# Fitting a minibinder to a protein adenylyltransferase

This site on a protein adenylyltransferase mixes hydrophobic side chains, acidic groups and exposed backbone. A binder has to cover the greasy parts while compensating any polar group that it strips of water.

Target sequence: MLTKKEIINLLKKELPYLKAIFGVKRIGLFGSFSKGIQREDSDVDIIVEFEKPIGLKFVELADYIENLLGRKIDILTPAGIKTIRIRKVAEDIEKSIIYV

The starting design, a helical minibinder of 85 residues: NIDKFFKKIFEILKKGEEEAKAKASGLSPIEKFLGSEKFADALMEIRRIKRRAEREGMTEEEVLRELAKKLPLLYAFIKKELEKQ

Folding the sequences together gives this model.
Amino acid sequence: MLTKKEIINLLKKELPYLKAIFGVKRIGLFGSFSKGIQREDSDVDIIVEFEKPIGLKFVELADYIENLLGRKIDILTPAGIKTIRIRKVAEDIEKSIIYV
Amino acid sequence: NIDKFFKKIFEILKKGEEEAKAKASGLSPIEKFLGSEKFADALMEIRRIKRRAEREGMTEEEVLRELAKKLPLLYAFIKKELEKQ
């Protein structure tokens, strides 16, 4: 089963490429994988901060990370966190983030 | 099929993004949105809708209803562009 440590290691290796090609400023893991409570069928929850908006190249980034991890992902941005209406949910996400 | 419909949606969004980037000023709300960080979160939502559509065999109308519910600004733009065809 895919683990937190494996995800972090893969993302760390790829970080120079993600920065150069997709304009990634920071990338992190959150949710069930960061907490170690993931199920076998859990999606990987990724937070991404960009230097500048990348538009539709975002779809390429999502596909790239899915292929890298071999698993479906959900990507959230800082702007996306700000739209979460239930404050407790947003706080729990922010507390669980492990940046690479 | 539904895959072709999603390709059309992404083509519409790409064209809209390119046209917004070509403008120097006077951007509409949709054009500002297409250049914003929030567009990435919307694209992730479209990907979630696509996964559901594939799993459940959703029709184009069902997809449009989900877009209208979850992403009303993009829905309005997509619908307008689809009607031009």
């Amino acid at each position: 089963m895919l683990t937190k440590k494996e995800i972090i290691n893969l993302l760390k290796k790829e970080l120079p490429y993600l920065k150069a090609i997709f304009g990634v400023k920071r990338i992190g893991l959150f949710g069930s994988f960061s907490k170690g409570i993931q199920r076998e069928d859990s999606d990987v929850d990724i937070i991404v901060e960009f230097e500048k908006p990348i538009g539709l190249k975002f779809v390429e980034l999502a596909d790239y990370i899915e292929n890298l991890l071999g698993r479906k992902i959900d990507i959230l941005t800082p702007a996306g966190i700000k739209t979460i209406r239930i404050r407790k949910v947003a706080e729990d996400i922010e507390k669980s983030i492990i940046y690479v | 099929n539904i895959d072709k419909f999603f390709k059309k949606i992404f083509e519409i969004l790409k064209k809209g993004e390119e046209e917004a980037k070509a403008k120097a000023s006077g951007l509409s709300p949709i054009e500002k949105f297409l250049g914003s960080e929030k567009f990435a979160d919307a694209l992730m939502e479209i990907r979630r809708i696509k996964r559901r559509a594939e799993r459940e065999g959703m029709t184009e109308e069902e997809v449009l209803r989900e877009l209208a519910k979850k992403l009303p600004l993009l829905y309005a733009f997509i619908k307008k562009e689809l009607e031009k065809q």

All structures and effects on binding described here are computed, not measured. Each variant makes one mutation in the current lead, the best design so far, and is compared with it. Target residues are always labelled as such; all others belong to the binder.

## Helix 1 and the supporting fold

Lys14, in helix 1, only grazes target Leu56. Would Lys14Phe disrupt binding?

Result: Yes, predicted binding is badly disrupted, and the starting design remains the lead. The ring does pack against target Leu56, so the contacts do not explain the loss.

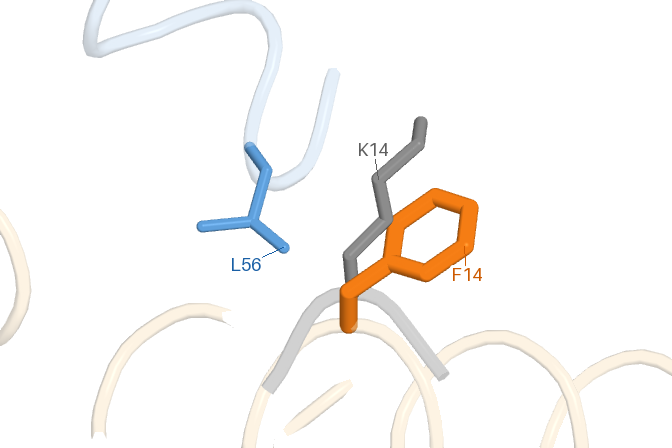
Lys14Phe beside target Leu56, with the old side chain gray, the new one orange and the target blue. Dashes in these pictures mark polar contacts in a single prediction; the text goes by what most predictions agree on, which may be fewer bonds.

Glu17, also in helix 1, rests on target Gly55 and hydrogen-bonds to the backbone of target Leu56. What does Glu17Met do to the interaction?

Result: It greatly loosens the modelled interaction. Methionine lies against target Gly55 and Leu56, but the hydrogen bond disappears and Phe39 loses contact with target Gly55. Nonpolar packing seems a poor substitute for satisfying that backbone.

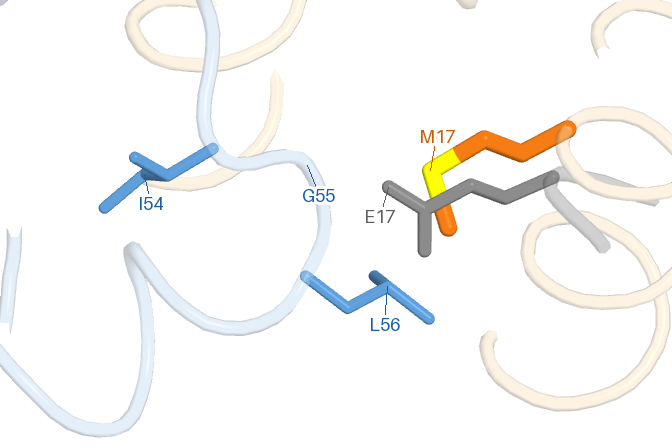
Glu17Met with target Ile54, Gly55 and Leu56.

Ala76, in helix 5, has no consistent contact with the target. Does Ala76Pro weaken or strengthen binding?

Result: It weakens predicted binding. Proline makes no steady contact either, though Arg51 gains a salt bridge to target Asp74 and Met44 stops packing against that residue. Proline lacks the amide hydrogen used in helical bonding, so it may disturb the interface through the fold.

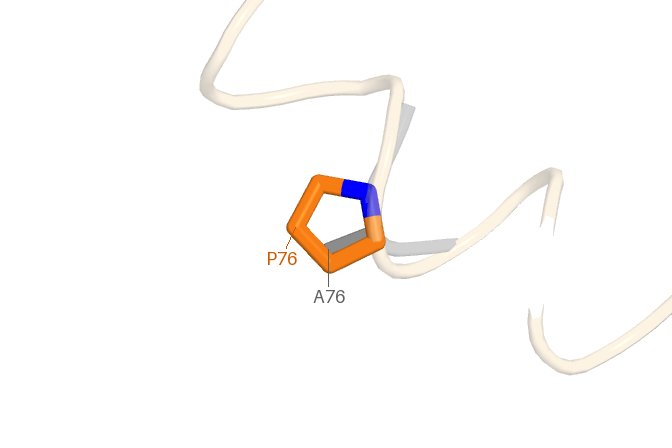
Ala76Pro, with no target residue near enough to draw.

Were the binder to carry Glu17Gln, changing the side chain that meets target Gly55 and the backbone of target Leu56, how would it fare?

Result: It is predicted to fare far worse than the current lead. Glutamine stays against target Gly55 but loses the hydrogen bond. Since its length matches glutamate's, the likely missing ingredient is the charged carboxylate, a stronger acceptor for a backbone NH.

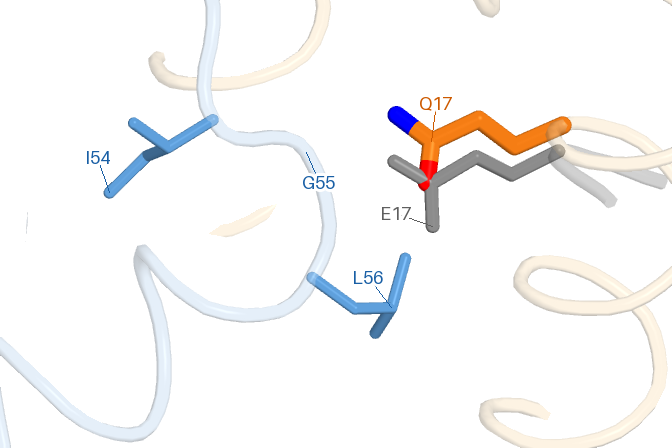
Glu17Gln with target Ile54, Gly55 and Leu56.

## Polar contacts on helices 3 and 1

Arg48, in helix 3, forms a salt bridge with target Asp74. Would Arg48Tyr disrupt binding?

Result: Yes, severe disruption is predicted. The variant cannot be placed reliably on the target, so tyrosine's contacts are unknown. A rigid, neutral ring probably cannot stand in for a flexible cation beside this acid.

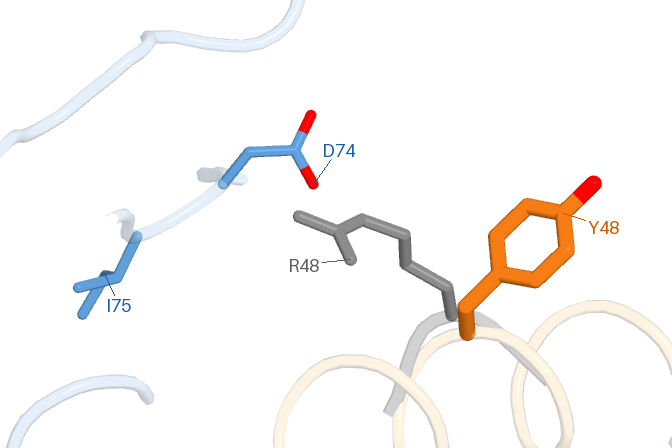
Arg48Tyr with target Asp74 and Ile75.

Asp41, in helix 3, hydrogen-bonds to the backbones of target Thr77 and Gly80. It also packs against that threonine and bonds to its side chain. What does Asp41Gln do to the interaction?

Result: It loosens the computed interaction. Glutamine keeps the bonds to target Thr77 and touches target Leu76 and Gly80, but no longer bonds to the glycine's backbone. A short carboxylate appears to fit this cluster of donors better.

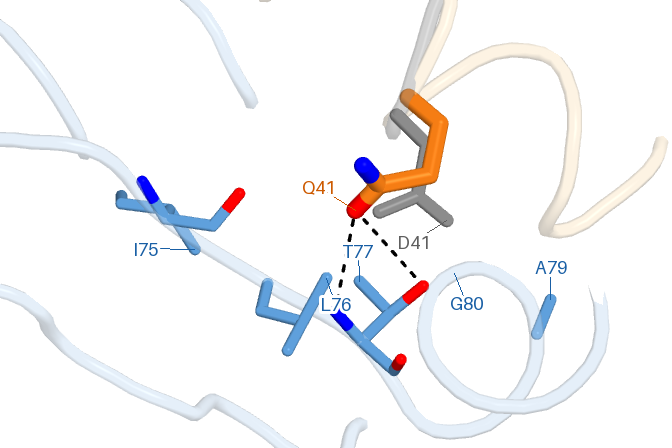
Asp41Gln among target Ile75, Leu76, Thr77, Ala79 and Gly80.

Glu17Asp shortens the helix 1 acid that reaches target Gly55 and the backbone of target Leu56. Does it weaken or strengthen binding?

Result: It weakens predicted binding, though less than methionine or glutamine does. Aspartate only skims those residues and loses the hydrogen bond, while Glu37 gains one to the backbone of target Ala79. Together, the substitutions suggest that position 17 needs both charge and reach.

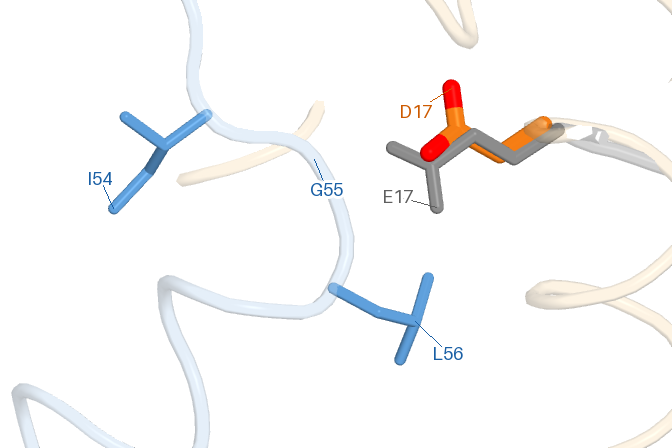
Glu17Asp with target Ile54, Gly55 and Leu56.

Arg47, in helix 3, lies across target Ala62 and forms salt bridges with target Asp63 and Glu66. How would a binder carrying Arg47Asn fare?

Result: It is expected to fare far worse than the current lead. No dependable bound arrangement emerges. Asparagine is neutral and presumably too short to engage the acids on this target helix.

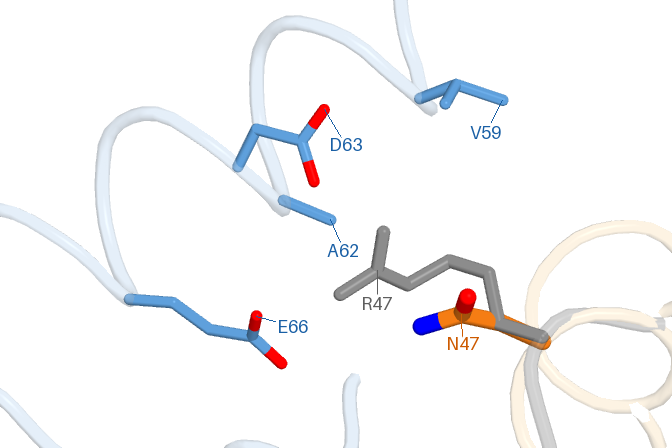
Arg47Asn with target Val59, Ala62, Asp63 and Glu66.

## Helix 3 and the segment leading into it

Gly35, in helix 2, makes glancing contact with target Pro53. Would Gly35Leu disrupt binding?

Result: No, it enhances predicted binding, and this variant becomes the current lead. Leucine also just brushes target Pro53, so contacts do not account for the gain. Replacing flexible glycine with a good helix former may steady the binder.

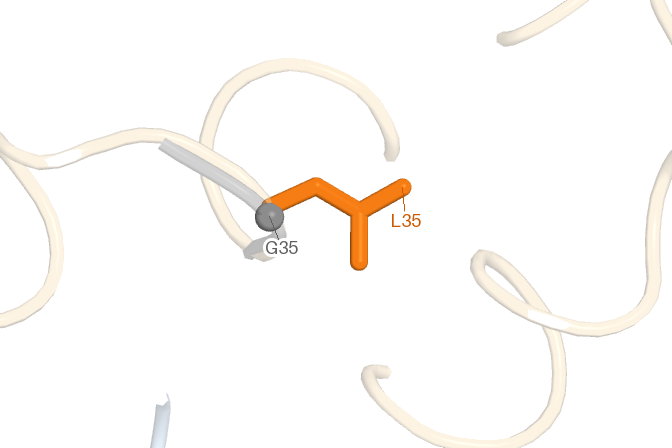
Gly35Leu, with no target residue close enough to show.

Phe39, in helix 3, covers target Gly55 and Leu56. What does Phe39Tyr do to the interaction?

Result: Nothing notable; the modelled interaction holds, and the lead keeps phenylalanine. Tyrosine retains the contact with target Gly55, while Glu17 takes up packing against target Leu56 and Glu37 leaves target Thr77. The added hydroxyl seems tolerated without offering an advantage.

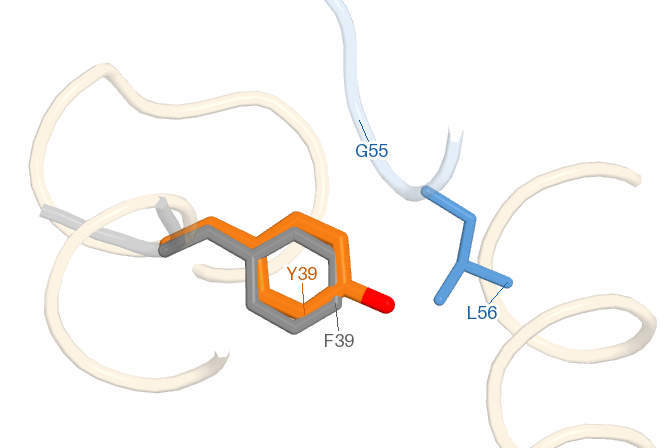
Phe39Tyr beside target Gly55 and Leu56.

Arg48Gln puts a neutral amide in place of the helix 3 cation paired with target Asp74. Does it weaken or strengthen binding?

Result: It sharply weakens computed binding. Glutamine still reaches target Asp74, with a hydrogen bond replacing the salt bridge. Taken with the tyrosine variant, this suggests that position 48 needs positive charge and that polarity alone is insufficient.

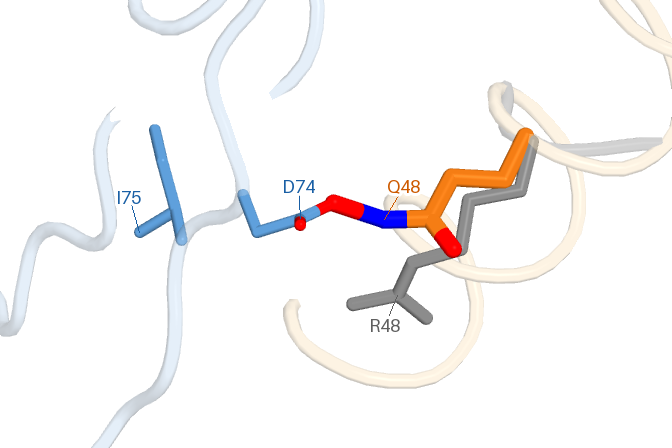
Arg48Gln with target Asp74 and Ile75.

Were the binder to carry Arg47Tyr, replacing the arginine that spans target Ala62, Asp63 and Glu66, how would it fare?

Result: Far worse than the current lead, by prediction. Tyrosine packs against the same residues and hydrogen-bonds to the acids, but the salt bridges are gone. Glu37 also loses contact with target Thr77, and Leu43 with target Val59. As with asparagine, lost charge is the likely cause, since here reach alone does not suffice.

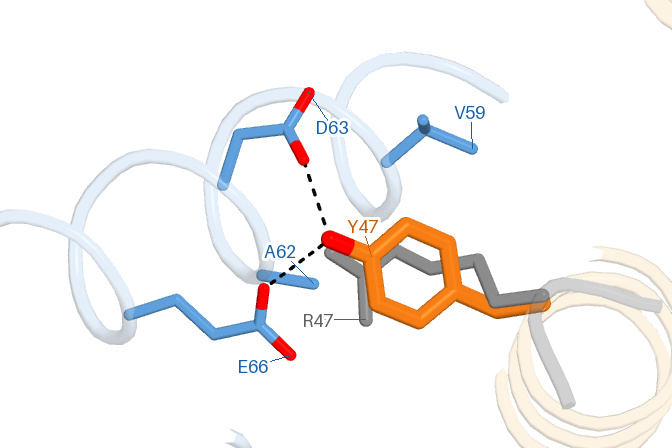
Arg47Tyr with target Val59, Ala62, Asp63 and Glu66.

Glu37, in the loop before helix 3, leans on target Thr77 and Ala79. Would Glu37Asp disrupt binding?

Result: No, predicted binding improves, and Asp37 joins Leu35 in the current lead. Aspartate only grazes target Pro53, Thr77 and Ala79, so added contact is not the explanation. Aspartate often stabilizes the start of a helix and might do so here.

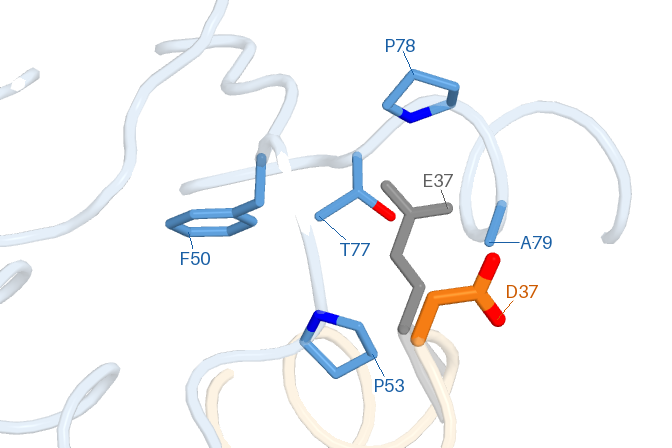
Glu37Asp with target Phe50, Pro53, Thr77, Pro78 and Ala79.

## Facing the target's helix and strand

In the current lead, Arg51 of helix 3 forms salt bridges with target Asp43 and Glu66, lies against target Lys72 and hydrogen-bonds to the backbone of target Ile73. What does Arg51Phe do to the interaction?

Result: It loosens the predicted interaction drastically. Phenylalanine manages only a faint contact with target Glu66, although Phe10 gains packing against target Leu56. With neither charge nor hydrogen-bond donors, the ring apparently cannot sustain this polar network.

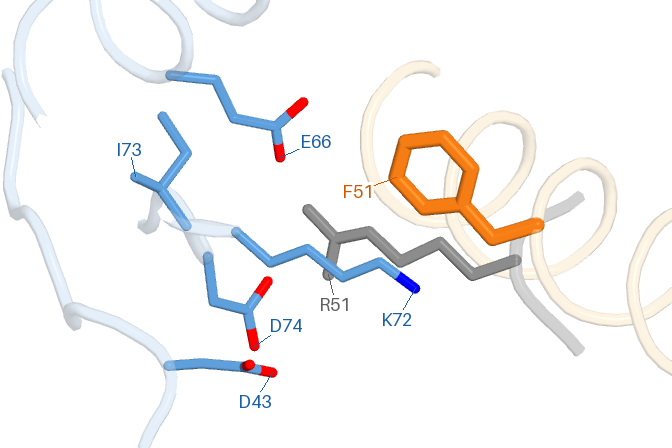
Arg51Phe among target Asp43, Glu66, Lys72, Ile73 and Asp74.

Leu13, in helix 1, has only marginal contact with target Leu56. Does Leu13Lys weaken or strengthen binding?

Result: It greatly weakens predicted binding, leaving no trustworthy model of the complex. Such a small contact hardly explains the loss. Leucine may instead support the binder's own hydrophobic packing, where a charge would be costly.

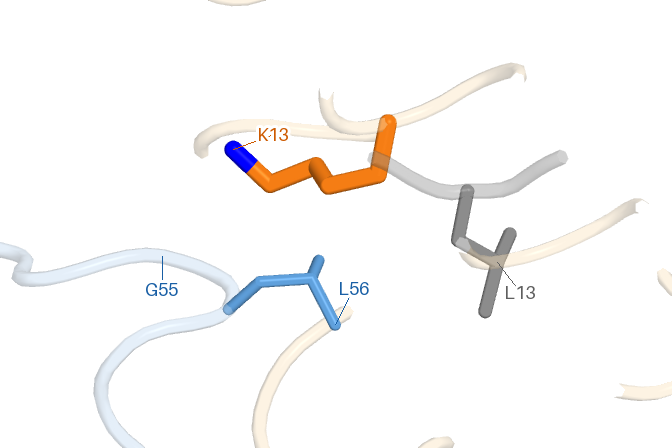
Leu13Lys laid onto the earlier design's pose, with target Gly55 and Leu56.

Leu43, in helix 3, nestles among target Leu56, Phe58 and Val59. How would a binder carrying Leu43Val fare?

Result: It is expected to do far worse than the current lead, and its placement on the target is uncertain. Valine is probably too short to fill this hydrophobic patch, and its branching near the backbone suits a helix less well.

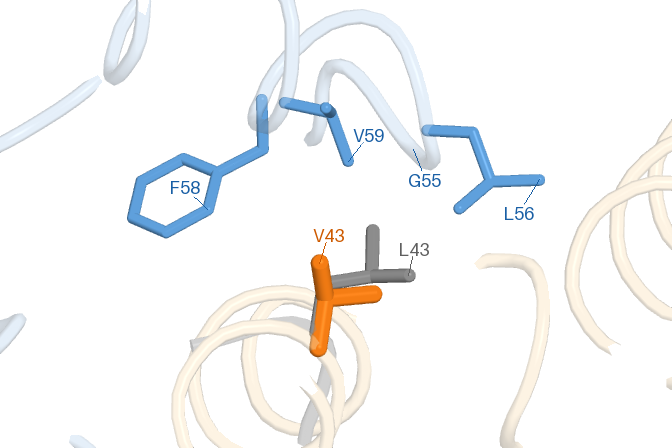
Leu43Val with target Gly55, Leu56, Phe58 and Val59.

Met44, in helix 3, sits against target Phe58, Asp74 and Ile75. Would Met44Gln disrupt binding?

Result: No, it enhances modelled binding and is carried forward. Glutamine preserves that packing while adding hydrogen bonds to target Asp74 and the backbone of target Ile75. Elsewhere, Asp41 gains packing against target Gly80, and Arg47 loses its salt bridge to target Asp63. An amide of roughly methionine's size likely suits this boundary because it fills the space and satisfies the strand's polar groups.

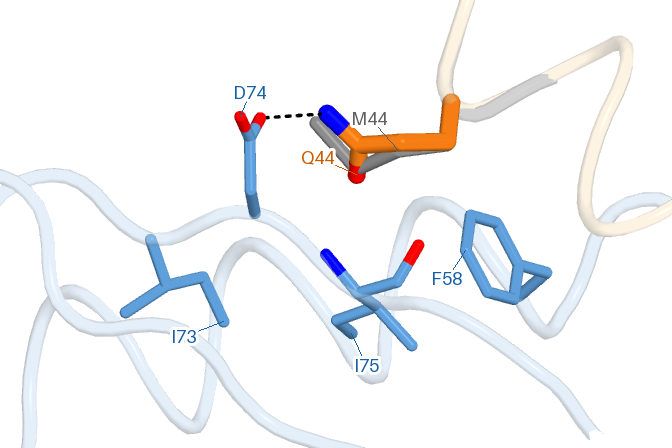
Met44Gln with target Phe58, Ile73, Asp74 and Ile75.

## The whole interface

The best design overall carries Gly35Leu/Glu37Asp/Met44Gln and is predicted to bind far better than the start, with a confidently modelled interface.

Its sequence: NIDKFFKKIFEILKKGEEEAKAKASGLSPIEKFLLSDKFADALQEIRRIKRRAEREGMTEEEVLRELAKKLPLLYAFIKKELEKQ

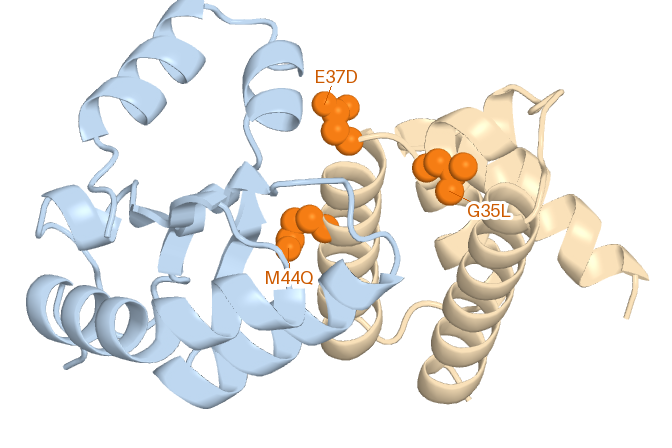
The final complex, with the target pale blue, the binder pale orange and the side chains of Leu35, Asp37 and Gln44 as orange spheres.

## What this target wants from a binder

The predictions favor a helix with a hydrophobic patch bordered by well-placed polar groups. Phe39, Ala40 and Leu43 cover the surface around target Leu56, Phe58 and Val59, helped by Phe10 and Lys14 from helix 1. Position 39 accepts phenylalanine or tyrosine, whereas position 43 strongly prefers leucine to valine.

Facing target Asp43, Glu66 and Asp74, the models favor arginine at binder positions 47, 48 and 51. Every neutral replacement tried is heavily penalized, even those that form hydrogen bonds. Exposed target backbone is best met by side chains of matching reach: Glu17 for target Leu56, Asp41 for target Thr77 and Gly80, and Gln44 for target Ile75.

At the margins, the predictions prefer leucine at 35 and aspartate at 37, possibly because they support the binder's shape. They argue against proline at 76, lysine at 13 and phenylalanine at 14, and against trading salt bridges or backbone hydrogen bonds for extra packing.